Student: What surface does this minibinder cover on its target, the fungal delta-endotoxin CytB?

The target is: MANQKSTKFDNFSKLPSGLVHTSLEVTKYAGDYLKLEKDKSWYDWKSFKQSLDQYKGDDLTFDKYKEVTIDQHERTVQIMVDQIVKYLVDVLSIALGAAEIKALTATIQATFTTLKEKSSHGWLNFNKSSNGTNSSWEYRIQFAFPNPDIPDYFYALITTIKLEADITDESEWWGLVASSSKNFSAEIKAMELIVKEGFKDPNRK

The starting binder is: ELLVERNYEKNGKDIVLIIELDDDDDDDDDDPSKVSVFLIYEVGGVVFILQLDFILNGSFDPSDLEDPLKLPEEIIKKIN

A model of the two together, with the target as the first chain:
């Protein structure tokens, strides 16, 4: 019965592959609450929380939710990323070491500086403000880490990071590099869940 | 629907890329479909799952995976 939980994740060195599979189920469940309206999309945290409140299983439990807006004027992408990482580290229920913080920083920086061009099939959560003076990109990054005290459980931190800048042409985002200096605003929303291995997305059946 | 599952190895670390089409019971375009890209990797006991969604404005042709692969492959180059 050792089903196929581990074959594609067998080379991960620290987490059992069952936790990784379960974390993907959490990510997919949260992903159902991306909402769409003619010209824009947004993540509906309220509806997701309502779904969590109605969830009857004991393998997924809401822990906490926090949000912040960080404004940086004429600062580099790197400075904005450092502030985002500082905030995320403060939200976590466990302490991260230097290697984990470095990896988180690299991940967030890579997502902001890797945009290349509009997909022929659509957009990645891109939104222009209603007055047309700025635009934003929103990313979802989930972190899964073990609970050292309760071995069958892990923490999932689901985040949306919306970076807004005084950029009105999507192609300017495509050339963004870490050294770019812009007026940035970052809206970070983070929800921590306590998850038991084996959770399945309730909306996928 | 699973479209792609690939493993990359950089500097002794595995990175898993999964691309799925999330096309509900479609019908008359009530809900837009999406292509979801998941990049999964581990550092120091923490698993990072980056999800990138491509919201579709029309039907997706599964034979054309170049577009949804561009961004994640560039990210893979940068995080290692």
């Amino acid at each position: 019965m050792a089903n196929q939980k581990s074959t594609k994740f067998d080379n991960f060195s620290k987490l059992p592959s069952g936790l990784v599979h379960t974390s993907l189920e959490v990510t997919k469940y949260a992903g159902d609450y991306l909402k769409l309206e003619k010209d824009k999309s947004w993540y509906d945290w309220k509806s997701f929380k309502q779904s969590l409140d109605q969830y009857k299983g004991d393998d997924l439990t809401f822990d906490k939710y926090k949000e912040v807006t960080i404004d940086q004027h004429e600062r580099t992408v790197q400075i904005m990323v450092d502030q985002i990482v500082k905030y995320l580290v403060d939200v976590l229920s466990i302490a991260l070491g230097a290697a984990e913080i470095k990896a988180l920083t690299a991940t967030i920086q890579a997502t902001f500086t890797t945009l290349k061009e509009k997909s022929s099939h659509g957009w990645l959560n891109f939104n222009k403000s209603s007055n047309g003076t700025n635009s934003s990109w929103e990313y979802r990054i989930q972190f899964a880490f073990p609970n050292p005290d309760i071995p069958d459980y892990f923490y999932a931190l689901i985040t949306t990071i919306k970076l807004e800048a005084d950029i009105t042409d999507e192609s300017e985002w495509w050339g963004l590099v870490a050294s770019s200096s812009k007026n940035f605003s970052a809206e970070i929303k983070a929800m921590e869940l306590i998850v038991k291995e084996g959770f399945k997305d309730p909306n996928r059946k | 629907e699973l479209l792609v599952e690939r493993n990359y190895e950089k500097n002794g670390k595995d990175i898993v890329l999964i691309i799925e089409l999330d096309d509900d019971d479609d019908d008359d375009d009530d809900d837009p479909s999406k292509v979801s890209v998941f990049l999964i990797y581990e550092v120091g006991g923490v698993v990072f799952i980056l999800q990138l969604d491509f919201i579709l404005n029309g039907s997706f042709d599964p034979s054309d995976l170049e577009d949804p692969l561009k961004l994640p492959e560039e990210i893979i180059k940068k995080i290692n």

Tutor: It covers an exposed strand and the helices and loops around it. The binder's fourth strand pairs with that strand, while its other strands and its helix meet the flanks. Every structure and binding change here is a computed prediction, not an observation. Each step mutates the parent, the best binder so far.

Student: F60S+D61M+E74K: keep or toss?

Tutor: Either; predicted binding is about the same, so the parent stays. Binder loop positions 60 and 61 make no steady contact before or after. Helix position 74 rests against target T114 with either charge, suggesting that charge matters little there.

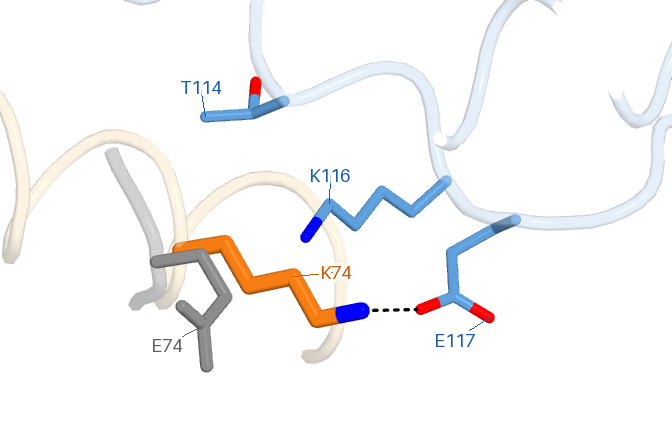
E74K, with the old side chain gray, the new one orange, and target T114, K116 and E117 blue. Throughout, dashed lines are the polar contacts of just the one model drawn; the discussion ignores those that don't recur across predictions.

Student: Which direction does binding move with K34R+F38H+Y41K+I75E?

Tutor: Downward, in the prediction. In the parent, third-strand F38 lies against target L24, T27 and K28, Y41 hydrogen-bonds to target T107, and helix residue I75 meets target T114. More polar replacements may suit these sites poorly, but the variant cannot be placed reliably.

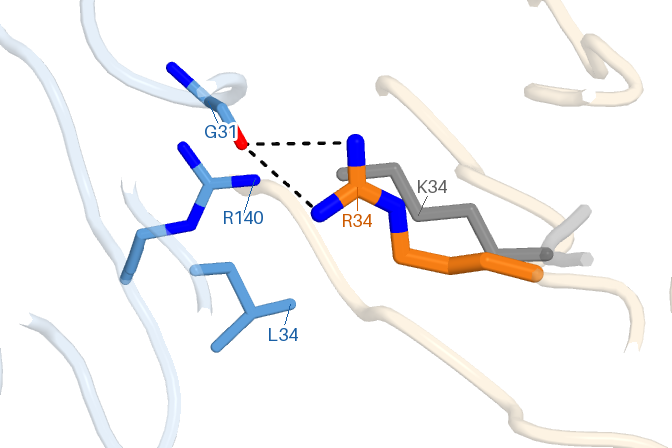
K34R near target G31, L34 and R140.

Student: Would E42F+L52P+E74L bind better or worse than the parent?

Tutor: Far worse, as modelled, with no dependable pose. Phenylalanine cannot make binder E42's hydrogen bonds to the target's S13–L15 loop, and proline probably distorts the pairing strand where L52 met target Y139.

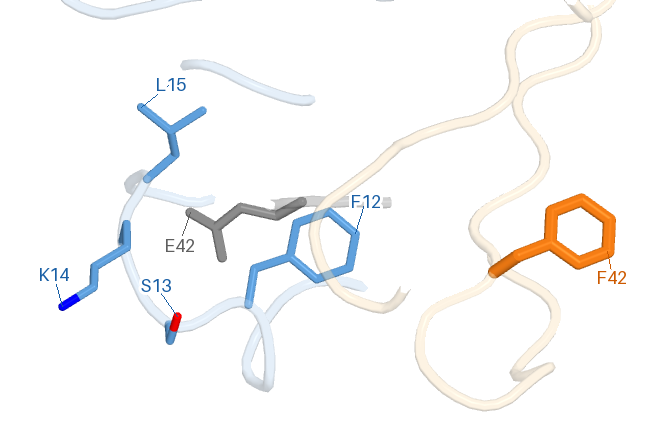
E42F laid onto the parent's pose, beside target F12, S13, K14 and L15.

Student: Predict the consequence of K34S+V46L+F48K+D64N for target engagement.

Tutor: Probably much weaker engagement, and the pose is uncertain. The parent's fourth-strand F48 sits among target A103, L104 and F143. Burying a lysine's charge in that nonpolar patch is a plausible cause, though not an isolated one.

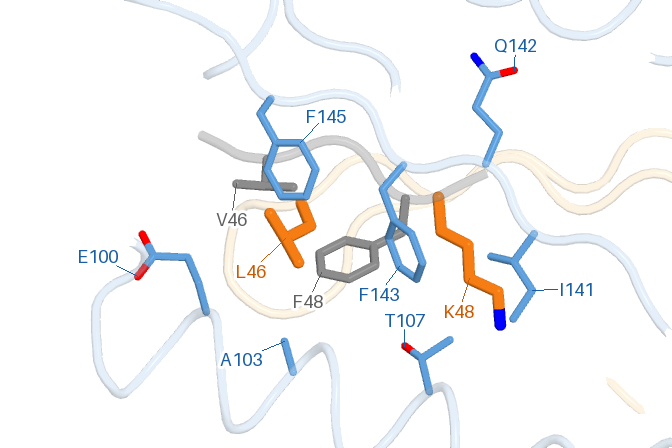
V46L+F48K near target E100, A103, F143 and F145.

Student: L56E+D64S+D67E: keep or toss?

Tutor: Keep; predicted binding improves, and this becomes the parent. Helix residue D67 only grazed target S119, whereas the longer glutamate reaches target K118 for a salt bridge, which may explain the gain. Binder positions 56 and 64 lose faint contacts with target H121.

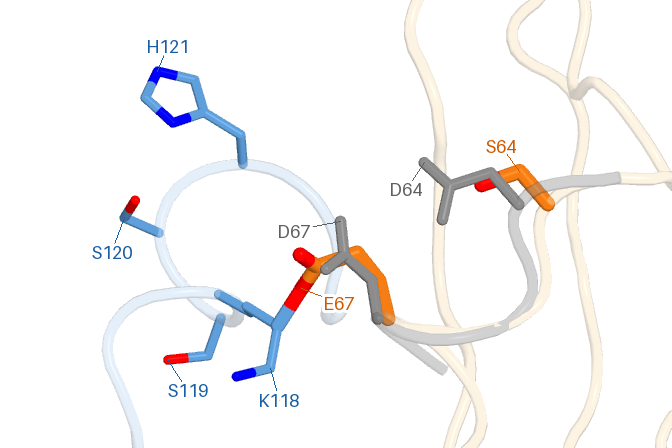
D67E+D64S beside target K118, S119, S120 and H121.

Student: Which way does binding move with Y41S+V43L+F48A?

Tutor: Downward, by the computation, and the pose shifts. Binder S41 loses tyrosine's hydrogen bond to target T107, L43 leaves target A99, and A48 keeps target F143 but loses A103 and L104. Shrinking two aromatics together may leave this patch underfilled.

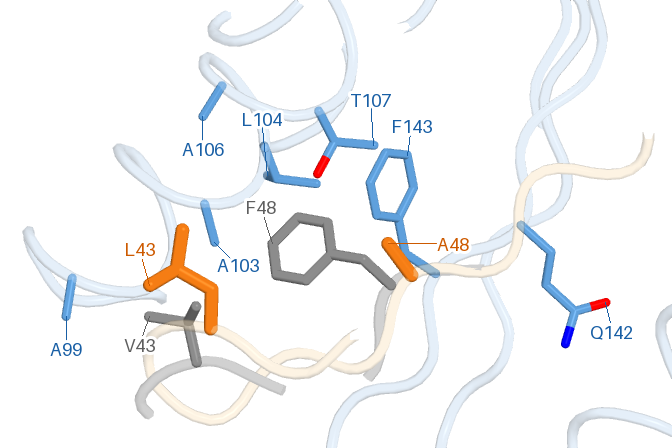
F48A+V43L near target A99, A103, L104 and F143.

Student: Would V47A+Q51T+N57Q bind better or worse?

Tutor: Better, as predicted, so it is the new parent. On the pairing strand, A47 and T51 keep their backbone hydrogen bonds to target A144 and R140 while shedding side-chain contacts, and loop residue Q57 merely brushes target K38. The contacts don't explain the gain, though threonine's preference for strands might contribute.

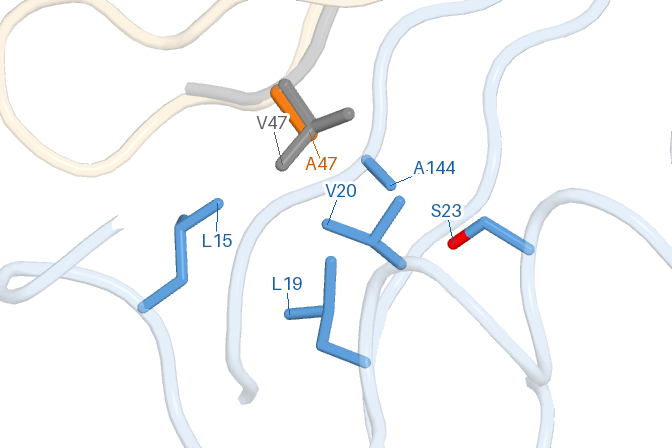
V47A near target L15, V20 and A144.

Student: What do you expect of F38W+P72I+I75N for engagement?

Tutor: It is predicted to be much weaker. Binder W38 loses target L24, and helix position 72 leaves target W123. Binder N75 hydrogen-bonds to target T114 but gives up isoleucine's contact with target A110 and T111. Lost packing on both flanks probably outweighs the new bond.

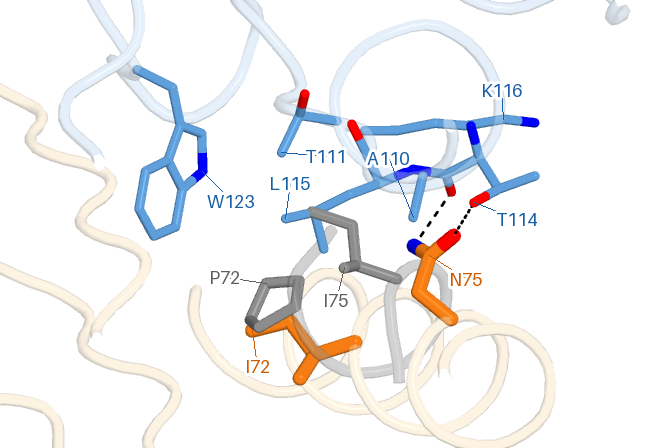
I75N+P72I near target A110, T111, T114, L115 and W123.

Student: L17K+Y41F+L71F: keep or toss?

Tutor: Toss; modelled binding worsens greatly and the pose moves. Binder F41 lacks the hydroxyl that bonded to target T107. The bulkier F71 adds target A110 but may displace the binder's helix. Position 17 has no steady target contact either way, so lysine there might instead disturb the binder's fold.

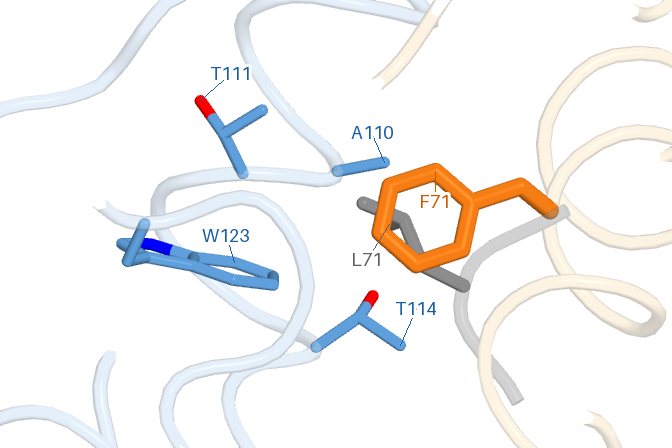
L71F, with the parent laid onto the new pose, near target A110, T114 and W123.

Student: Where does binding go with E20N+Q57D+I79K?

Tutor: Down, according to the prediction. Second-strand E20 forms a salt bridge with target K28, which the shorter, neutral asparagine loses. That seems the likeliest cost, since binder positions 57 and 79 had only glancing contacts.

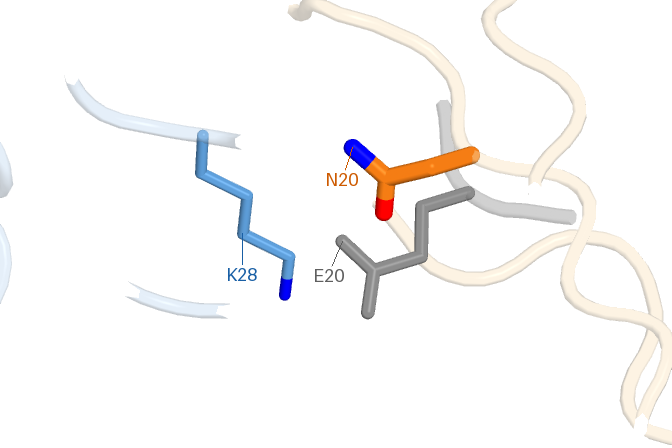
E20N beside target K28.

Student: Is D14N+F38Y+V43L+F48V better or worse than the parent?

Tutor: Better in predicted binding, and all four mutations carry forward. Binder N14 adds target N11 to its contact with F12, and Y38 preserves phenylalanine's contacts. L43 retains only target A103, and V48 only target F143. A large ring at 48 thus seems dispensable, with nonpolar, strand-favoring valine sufficient, but no single mutation can take the credit.

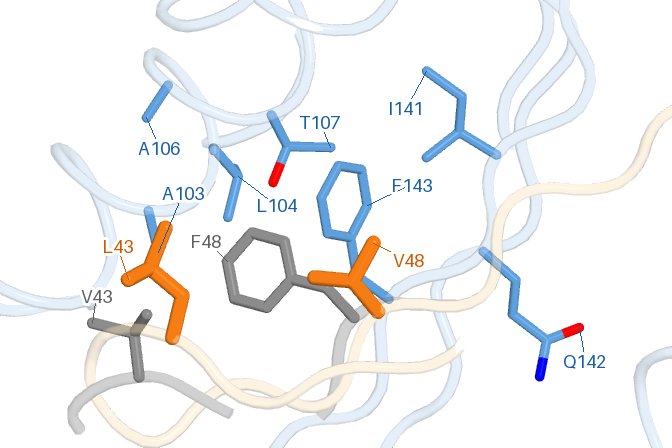
F48V+V43L near target A103, L104 and F143.

Student: Predict what D24H+E67N+E74S does to engagement.

Tutor: It is expected to weaken. In this parent E67 only skims the target loop around K118, and N67 loses even that, perhaps along with some charge attraction. Binder S74 still meets target T114, and loop position 24 stays off the interface.

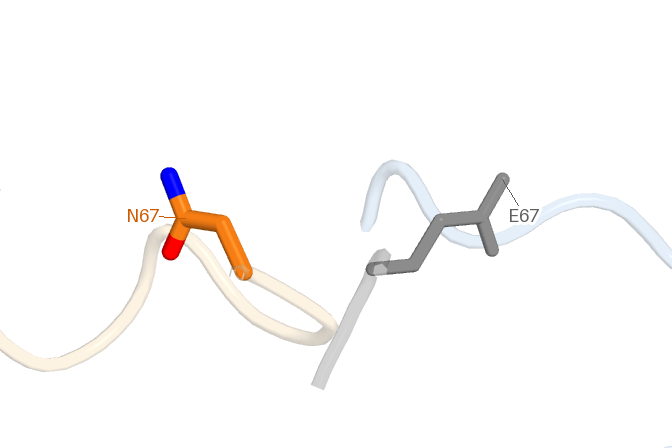
E67N, with the parent laid onto the new pose and no target residue close enough to draw.

Student: N7K+G45V+I75L: keep or toss?

Tutor: Toss; computed binding worsens, although binder K7 gains a hydrogen bond to target T7's backbone and V45 reaches target I94. L75 loses isoleucine's hold on target T114, and valine may strain a binder loop suited to flexible glycine.

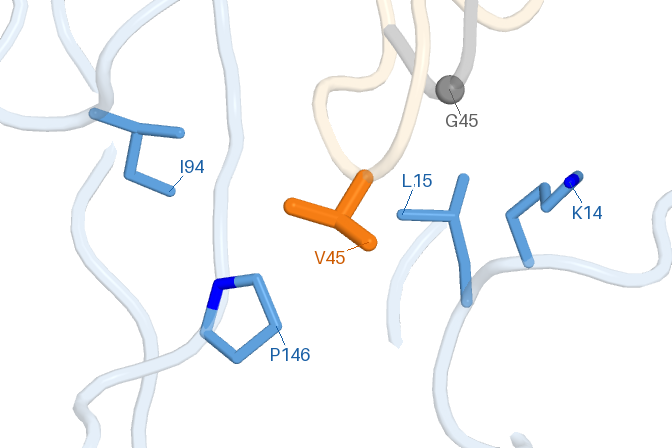
G45V near target K14, L15, I94 and P146.

Student: Which direction does Y8E+E20Q+P68Y take binding?

Tutor: Downward, as modelled. Binder Q20 reduces the salt bridge with target K28 to a hydrogen bond, and Y68 only grazes target W123, where proline sat snugly. Either could be responsible; binder position 8 makes no lasting contact in either form.

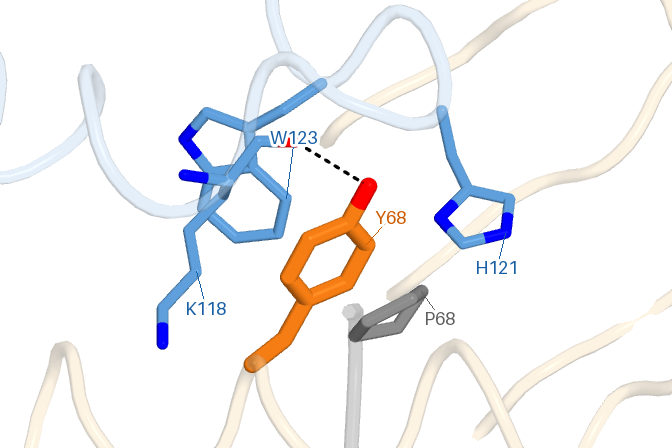
P68Y near target K118, H121 and W123.

Student: Would E5L+E67D+E74D bind better or worse?

Tutor: Far worse, by prediction. First-strand L5 still touches target K8 but cannot form glutamate's salt bridge. The shorter D67 loses its light contact around target K118, while D74 stays on target T114. Binder Y38, I40 and E42 also lose contacts, suggesting a wider loosening.

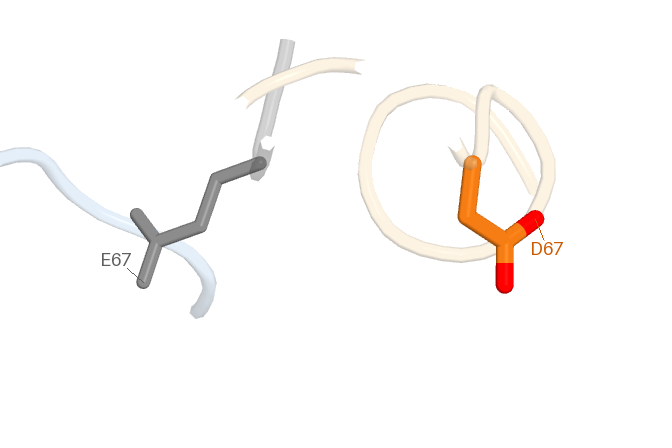
E67D, with the parent laid onto the new pose and no target residue near enough to show.

Student: Which design is best overall?

Tutor: The one combining L56E+D64S+D67E, V47A+Q51T+N57Q and D14N+F38Y+V43L+F48V. It is predicted to bind far better than the start, with a confidently modelled interface.

Its sequence is: ELLVERNYEKNGKNIVLIIELDDDDDDDDDDPSKVSVYLIYELGGVAVILTLDFIEQGSFDPSSLEEPLKLPEEIIKKIN

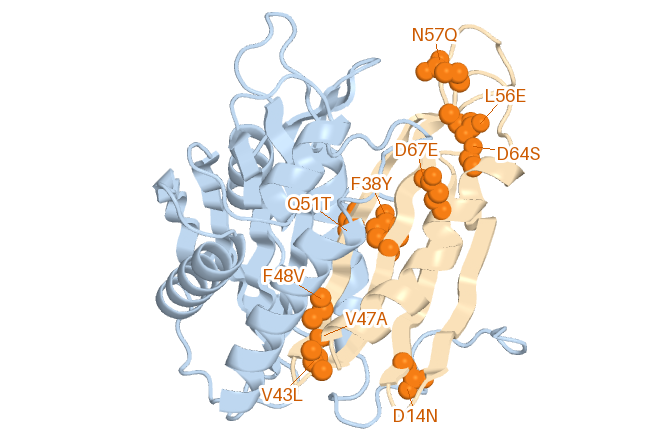
The final complex, with the target pale blue, the binder pale orange and the changed side chains as orange spheres.

Student: So what does this target want from a binder?

Tutor: The predictions favor an intact strand, with binder positions 47, 49 and 51 pairing to target A144, Q142 and R140. Small side chains suffice at 47 and 51. Around them they favor nonpolar binder residues: V46 and V48 on target F143, I40 and I49 on target L24, L52 and P68 on target W123, and I75 on target T114. Tyrosine suits binder 38 for packing and 41 for its bond to target T107. Glutamates at binder 5, 20 and, more tentatively, 67 complement target K8, K28 and K118, while binder D53 pairs with target R140.

Because the mutations came in groups, the cautions are inferences: the predictions disfavor proline in the pairing strand, charge at 48, replacing Y41 or I75, and neutralizing or shortening those lysine-facing glutamates.